Scientist: The target is a Nudix hydrolase domain-containing protein from Planctomycetota: MNELSHRIKVFVFRMREARPDYLLLRGAQGLESFWGPVHGPVGFGEQLESAIQREVKDDVGIARPLDVIDLRMPARWVVGDEEIIEWAYGFRALDAGEQLELDGRWSAFRWAGFSEAYPALELENDRAAIARLHSLLGAA

The starting nanobody, numbered sequentially along its chain, is: EVKLVESGGGLVQPGGSLRLSCAASGSTFRISLMGWYRQTPGKQRDLVADINRNGFIYYGDSVKGRFTISRDNTKNTVYLQMNSLKPEDTAVYYCYGADDDAEKYWGQGTQVTVSS

Co-folded model of the target and the binder:
């Protein structure tokens, strides 16, 4: 029987002239040199909403969502005796400026429109998730 | 258009409590975030608390643990329960809203005075 743990993946975005602008992060450690969304574990007994807000705040210093969108794309995989469920969300930032308070595990960030963000994401699951978010925002 | 109307301000002794209300009217279906800022003379407005339509809440550090924000989406009303009030909480409190286009709306303000 596998232990079950929960993770979240959060695409932080802002709207610029009715077009979404997505936040991409790059890991500070060599193995995570890919561009990707905010992600992290859900703590024991922690609600998903609390985890979303905490992880975005801790990683990039943004605490106030205008809106949070469930992408309805849970992903599952197994690592050893552990089963992992990852929940995917969009997080609309209210006052996202050009500077962010990056946590030390991230070496870089950038804001990118969909045409740049989609190909920059190397993981297919990340690409599928941002595409669903983009579609849900009514941005073609 | 959206209008925001505050109520519930007043004079209270240190350690006391007040409850503020802000009712939104007009094209309110677009309001995603509602909350409160406060301002003392000669200073910029400070964020006190806000709450989005999904129930996500933010508190400013100076009020966390003492103030509670809540929202009734059916009445388009936000409430601020202020407990353990301090003289430093004395300010004009402004209701605040942001819509889906991040357009911002402000109420006219209500005075809260905490003094012995």
């Amino acid at each position: 029987m596998n232990e079950l743990s929960h993770r979240i993946k959060v695409f932080v975005f802002r709207m610029r002239e009715a077009r979404p602008d997505y936040l991409l992060l790059r890991g500070a450690q060599g193995l995570e040199s890919f561009w990707g969304p905010v992600h992290g574990p859900v703590g024991f007994g922690e609600q998903l909403e609390s985890a979303i807000q905490r992880e975005v705040k801790d990683d990039v210093g943004i605490a106030r969502p205008l809106d949070v969108i469930d992408l309805r794309m849970p992903a599952r995989w197994v690592v050893g005796d552990e089963e992992i469920i990852e929940w995917a969300y969009g997080f609309r930032a209210l006052d996202a400026g050009e500077q962010l308070e990056l946590d030390g595990r991230w070496s870089a960030f950038r804001w990118a429109g969909f045409s740049e963000a989609y190909p920059a994401l190397e993981l297919e699951n990340d690409r599928a998730a941002i595409a669903r978010l983009h579609s849900l925002l009514g941005a073609a | 258009e959206v209008k925001l109307v505050e109520s519930g301000g007043g004079l209270v002794q240190p350690g006391g409590s007040l409850r503020l209300s802000c009712a939104a009217s007009g094209s309110t279906f677009r309001i995603s975030l509602m909350g409160w800022y406060r301002q003392t003379p000669g200073k910029q407005r400070d964020l006190v608390a806000d709450i989005n339509r999904n129930g996500f809440i933010y508190y400013g550090d100076s009020v966390k643990g003492r103030f509670t924000i809540s929202r009734d989406n059916t009445k388009n009303t936000v409430y601020l329960q202020m407990n353990s009030l301090k003289p430093e909480d004395t300010a004009v409190y402004y209701c605040y809203g942001a819509d889906d286009d991040a357009e911002k709306y402000w109420g006219q303000g209500t005075q809260v005075t905490v003094s012995s």

Colleague: Every structure and binding effect here is computed, not measured.

Scientist: What happens when the nanobody takes N52M in CDR2 and K104H in CDR3?

Colleague: N52 hydrogen-bonds to the backbone of target P65, and K104 forms a salt bridge with target D95. The pair is predicted to be severely damaging, leaving no reliable binding pose. Methionine lacks the amide and histidine is mostly uncharged, so either swap could be responsible. The starting design remains the parent, the best so far.

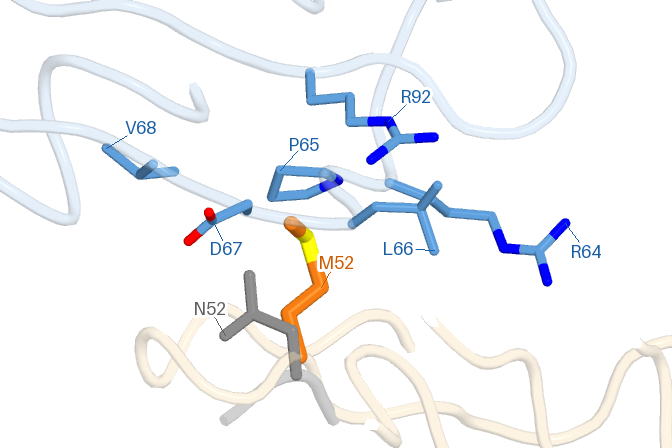
N52M laid onto the parent's pose near target P65 and L66, with the old side chain gray, the new one orange and target residues blue. These views use one predicted model apiece and draw its polar contacts as dashes; the discussion ignores those that don't recur across predictions.

Scientist: How about L33V in CDR1?

Colleague: L33 rests against L66, on a target strand. The swap is predicted to be tolerated. Valine still reaches L66, so a shorter hydrophobic side chain seems sufficient, but with no gain the parent keeps leucine.

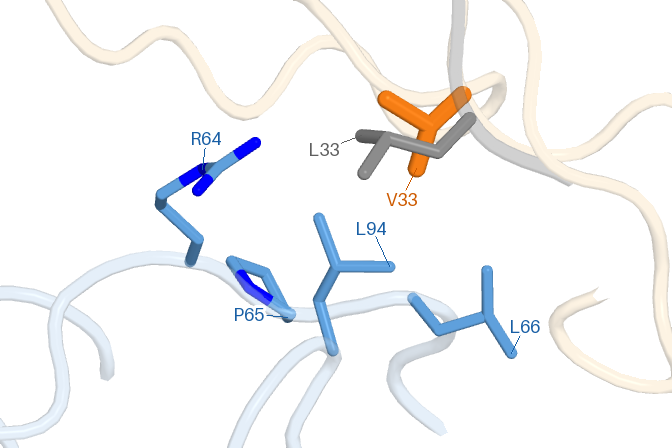
L33V beside target L66 and L94.

Scientist: And I57T in CDR2 together with A98V in CDR3?

Colleague: The backbone of I57 hydrogen-bonds to Q53 on a target helix, while A98 only grazes target L66 and L94. This variant is a better predicted binder and becomes the parent. T57 keeps the backbone bond, and V98 settles against both leucines. Fuller hydrophobic packing is a plausible reason, though the two swaps' contributions can't be separated.

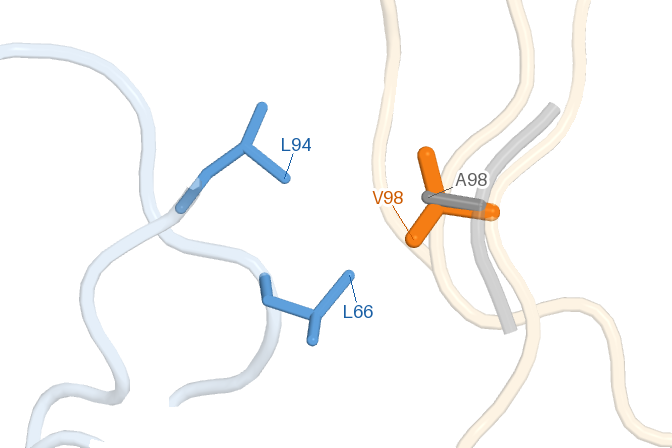
A98V with target L66 and L94.

Scientist: What do D50N and N54R do in CDR2?

Colleague: D50 forms a salt bridge with R64 in a target loop, and N54 hydrogen-bonds to the backbone of target V68. The variant is expected to be a far weaker binder, with no dependable pose, so it is dropped. Neutralizing D50 removes a charge partner for R64, and arginine may fit poorly at 54. Either could explain it.

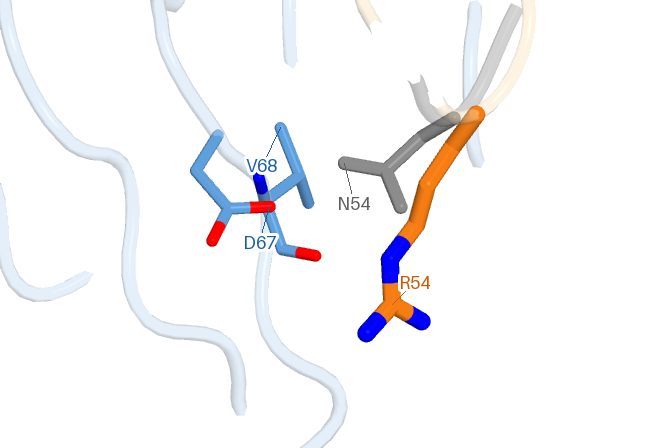
N54R placed on the parent's pose beside target D67 and V68.

Scientist: How does L33V fare now that the parent has V98?

Colleague: In this parent, L33 leans on target L94. Predicted binding is about unchanged. V33 contacts target L66 instead, apparently trading one hydrophobic neighbor for another, and the parent stays as it is.

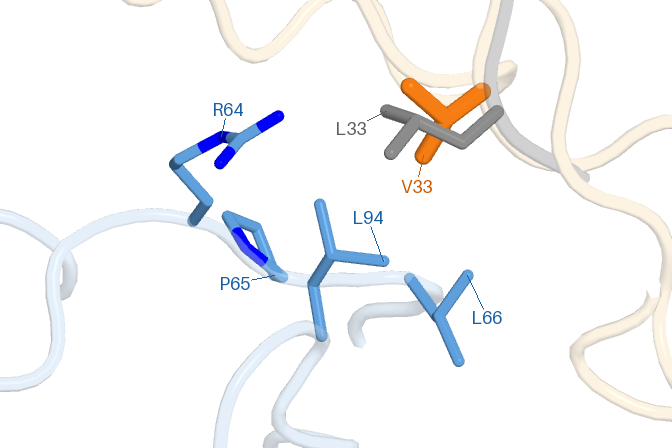
L33V near target L66, L94 and P65.

Scientist: What about N54Q alone?

Colleague: N54 has that hydrogen bond to the target's V68 backbone. The swap is predicted to be advantageous and is carried forward. Q54 preserves the bond, adds one to target D67, and lies against both D67 and V68. An extra methylene probably gives the same amide chemistry a better reach along this strand.

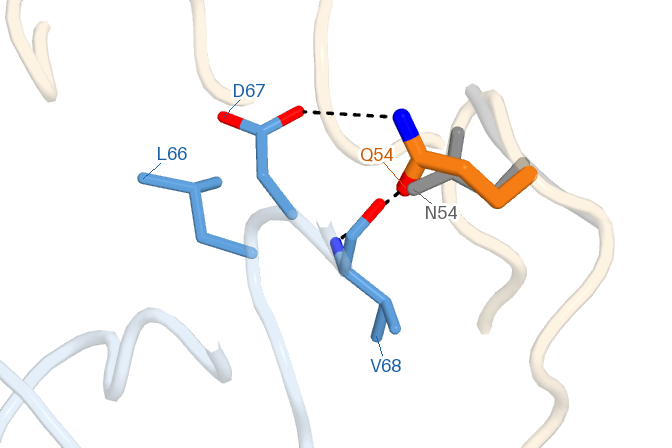
N54Q alongside target D67 and V68.

Scientist: What does F56N do, further along CDR2?

Colleague: F56 nestles between the target's helix residues E49, I52 and Q53 and its P65 and V68. The variant is a much poorer predicted binder, without a credible pose. A small polar amide probably can't replace the broad nonpolar surface that the ring lays across this patch. The parent keeps F56.

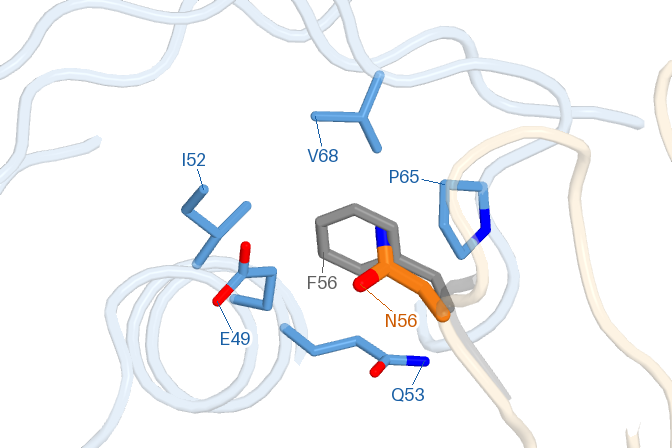
F56N overlaid on the parent's pose among target E49, I52, Q53, P65 and V68.

Scientist: And N52W in the same loop?

Colleague: The nanobody's N52 makes the hydrogen bond to the target's P65 backbone. Tryptophan is predicted to be highly damaging and is not kept. No convincing pose emerges. Both this and the earlier methionine replace a compact amide with something larger and greasier, which suggests the site needs a small hydrogen-bonding group.

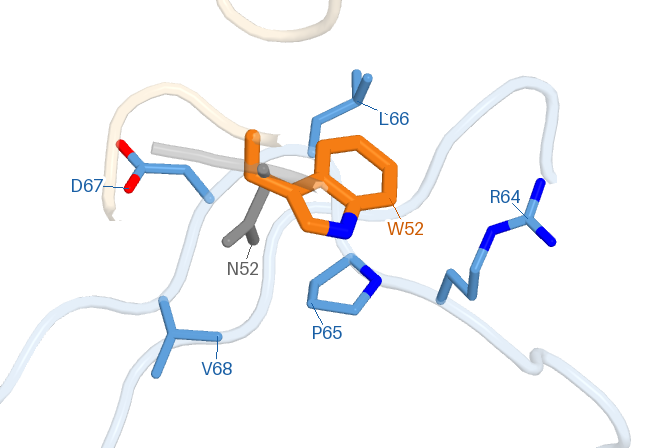
N52W set on the parent's pose near target R64, P65 and L66.

Scientist: What comes of S32L in CDR1?

Colleague: S32 touches target L66. This variant is expected to be a stronger binder and takes over as the parent. L32 also contacts L66, and leucine probably covers that nonpolar side chain better than serine does. The gain comes even though Q54 stops packing against target D67 and V98 loses touch with target L94.

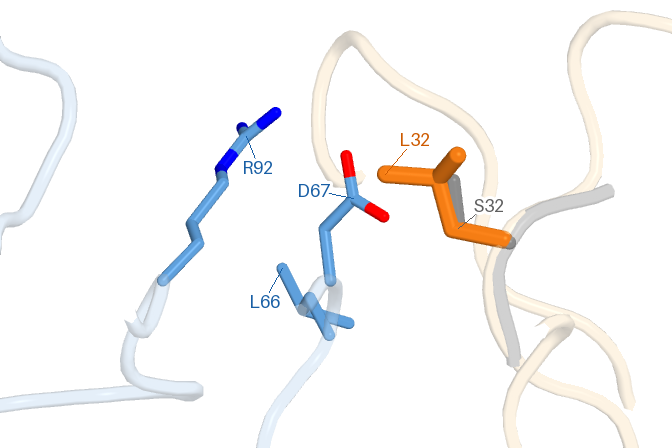
S32L with target L66, D67 and R92.

Scientist: How about D100V in CDR3?

Colleague: D100 hydrogen-bonds through its backbone to target R92. The swap is predicted to be tolerated, without earning a place in the parent. V100 makes the same bond, which may be why the side chain matters little. The nanobody's framework Y96 loses a hydrogen bond to target R64, at no evident net cost.

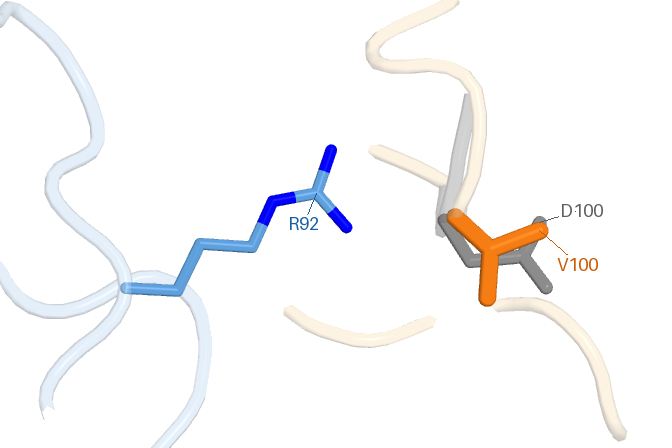
D100V next to target R92.

Scientist: What if L33V is combined with Q54N?

Colleague: L33 contacts target L66, while Q54 hydrogen-bonds to target D67 and the V68 backbone and rests on V68. The result is a poorer predicted binder, so the parent stands. V33 still meets L66 and V98 regains target L94, but N54 retains only the backbone bond. Since L33V alone is neutral in earlier parents, undoing the helpful glutamine swap is the likelier cause.

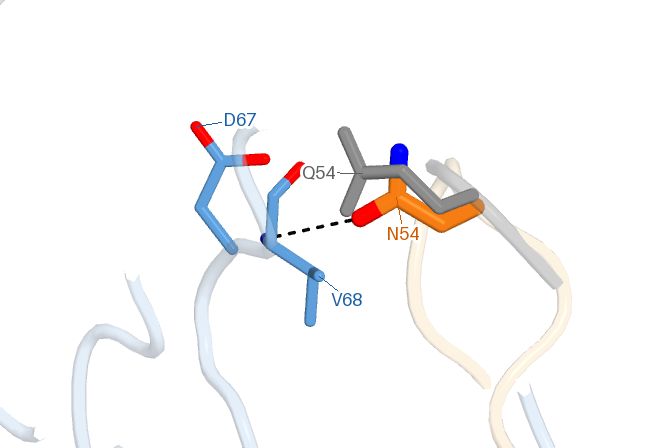
Q54N beside target D67 and V68.

Scientist: What does A102E do in CDR3?

Colleague: A102 just brushes target R92. Glutamate is predicted to be advantageous, and this variant is the new parent. E102 forms a salt bridge with R92 and also lies against target L66. It probably helps by bringing a negative charge within reach of the arginine.

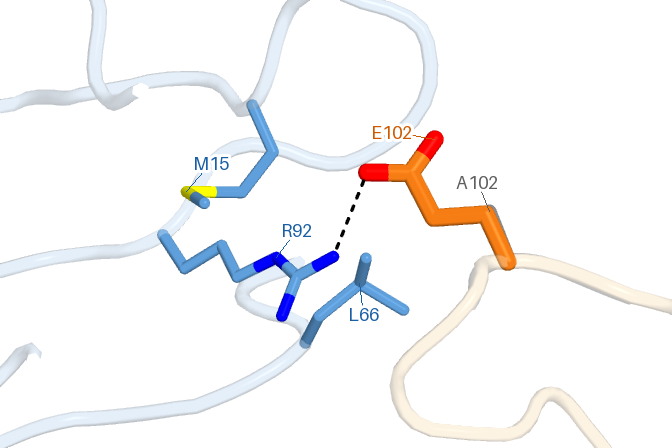
A102E among target M15, L66 and R92.

Scientist: And L32K in CDR1 with V98P in CDR3?

Colleague: Both L32 and V98 sit against target L66. The variant is expected to be a weaker binder and is set aside. K32 keeps L66 and gains a salt bridge with target D67, P98 touches target L66 and L94, and L33 also reaches L94. However, E102 loses its salt bridge to target R92. Proline may reshape CDR3, or lysine may suit L66 less well, so the added contacts need not mean a better interface.

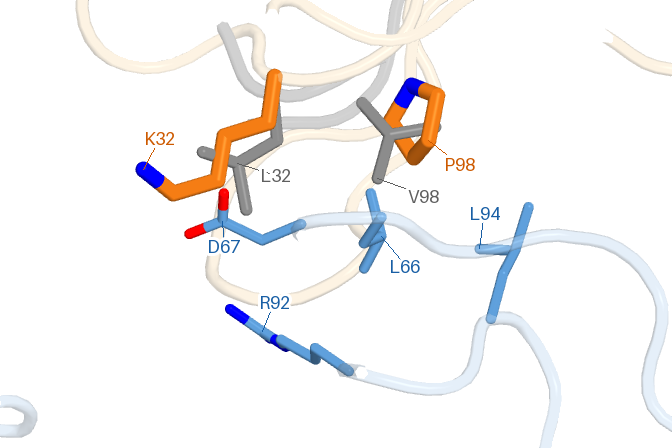
L32K and V98P with target L66, D67, R92 and L94.

Scientist: What about L32E paired with Y58D in CDR2?

Colleague: L32 covers target L66, and Y58 lies against target A63 and R64. Together the swaps are predicted to be damaging, and neither is kept. E32 still touches L66, but D58 contacts only R64. The nanobody's L47 loses target R64 and its F56 loses target I52, although V98 and E102 pick up target L94. Removing the tyrosine ring may loosen the CDR2 side, or a charge beside L66 may be the problem.

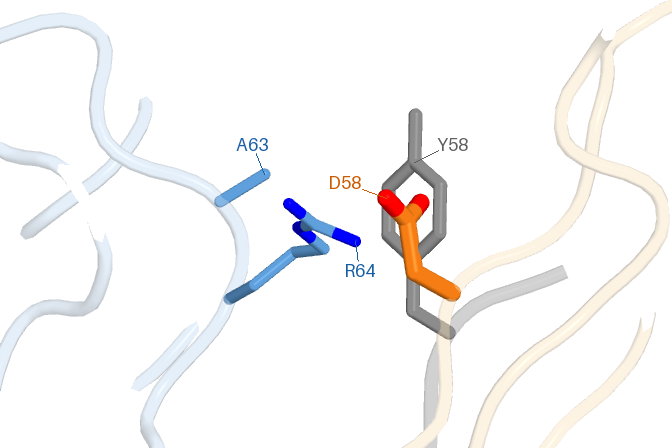
Y58D beside target A63 and R64.

Scientist: How do F56S and E102F fare together?

Colleague: F56 occupies the patch spanning the target's helix, P65 and V68, while E102 pairs with target R92 and touches L66. This is a far poorer predicted binder, with no trustworthy pose, and the parent is retained. Given the F56N result, losing that ring could be enough. Phenylalanine at 102 also gives up the salt bridge, but its own effect is unknown.

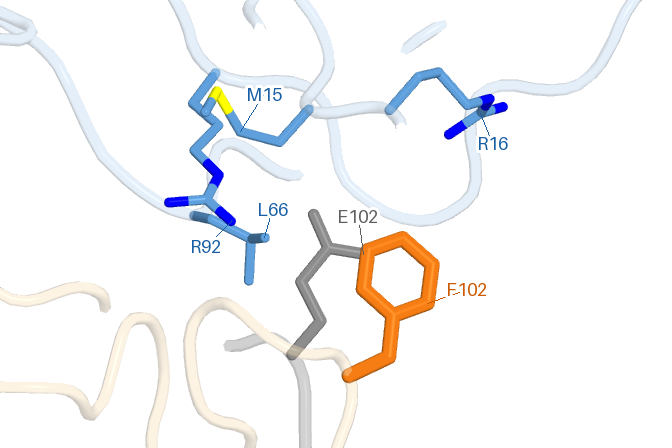
E102F superimposed on the parent's pose near target M15, R16, L66 and R92.

Scientist: And E102D by itself?

Colleague: E102 has the salt bridge to target R92 and the contact with L66. The swap is predicted to be tolerated, with no real gain, so glutamate stays. D102 keeps the salt bridge but leaves L66, while V98 regains target L94. That suggests the charge matters more than side-chain length.

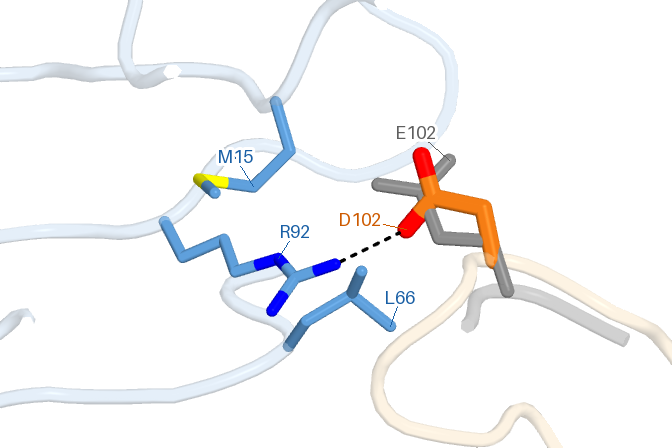
E102D with target M15, L66 and R92.

Scientist: Which design comes out best overall?

Colleague: The one carrying S32L, N54Q, I57T, A98V and A102E. It is expected to be a much stronger binder than the start, and its interface is predicted with confidence.

Its sequence is: EVKLVESGGGLVQPGGSLRLSCAASGSTFRILLMGWYRQTPGKQRDLVADINRQGFTYYGDSVKGRFTISRDNTKNTVYLQMNSLKPEDTAVYYCYGVDDDEEKYWGQGTQVTVSS

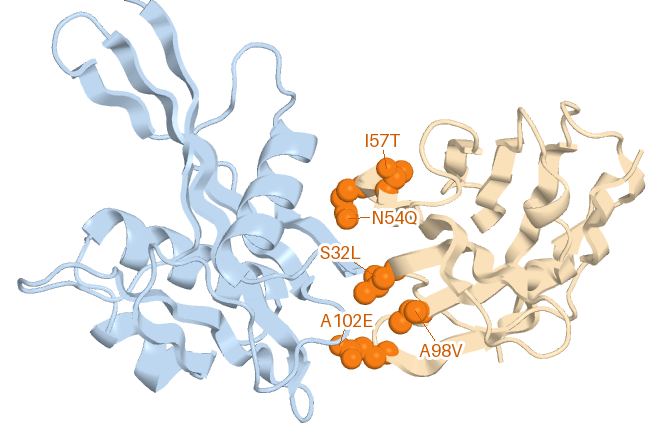
The final complex, with the target pale blue, the nanobody pale orange and side chains that differ from the start as orange spheres.

Scientist: So what does this target want from a binder?

Colleague: The predictions favor a CDR2 fitted closely to the target's stretch from A63 to V68 and the neighboring helix. The clearest requirements are the nanobody's F56, a large nonpolar ring spanning that patch, and its N52, a compact amide bonded to the target's P65 backbone. At nanobody position 54, glutamine beats asparagine, probably because it also reaches target D67.

Around target L66, the predictions favor hydrophobic side chains on the nanobody: leucine at 32, leucine or valine at 33, and probably valine at 98. Target R92 is well served by either acidic residue at 102. Position 100 accepts valine as well as aspartate, and both 57 and 100 make backbone hydrogen bonds that survive their swaps.

In the final model, the nanobody's D50 pairs with target R64, its R53 with target D67, and its D100 with target R92, while its L47 and Y58 flank R64. D50 and Y58 seem worth preserving, though neither is changed in isolation.

The predictions argue most firmly against a small polar residue at nanobody position 56 or a bulky one at 52. Charges at 32 and proline at 98 also look risky, but that evidence comes only from paired swaps.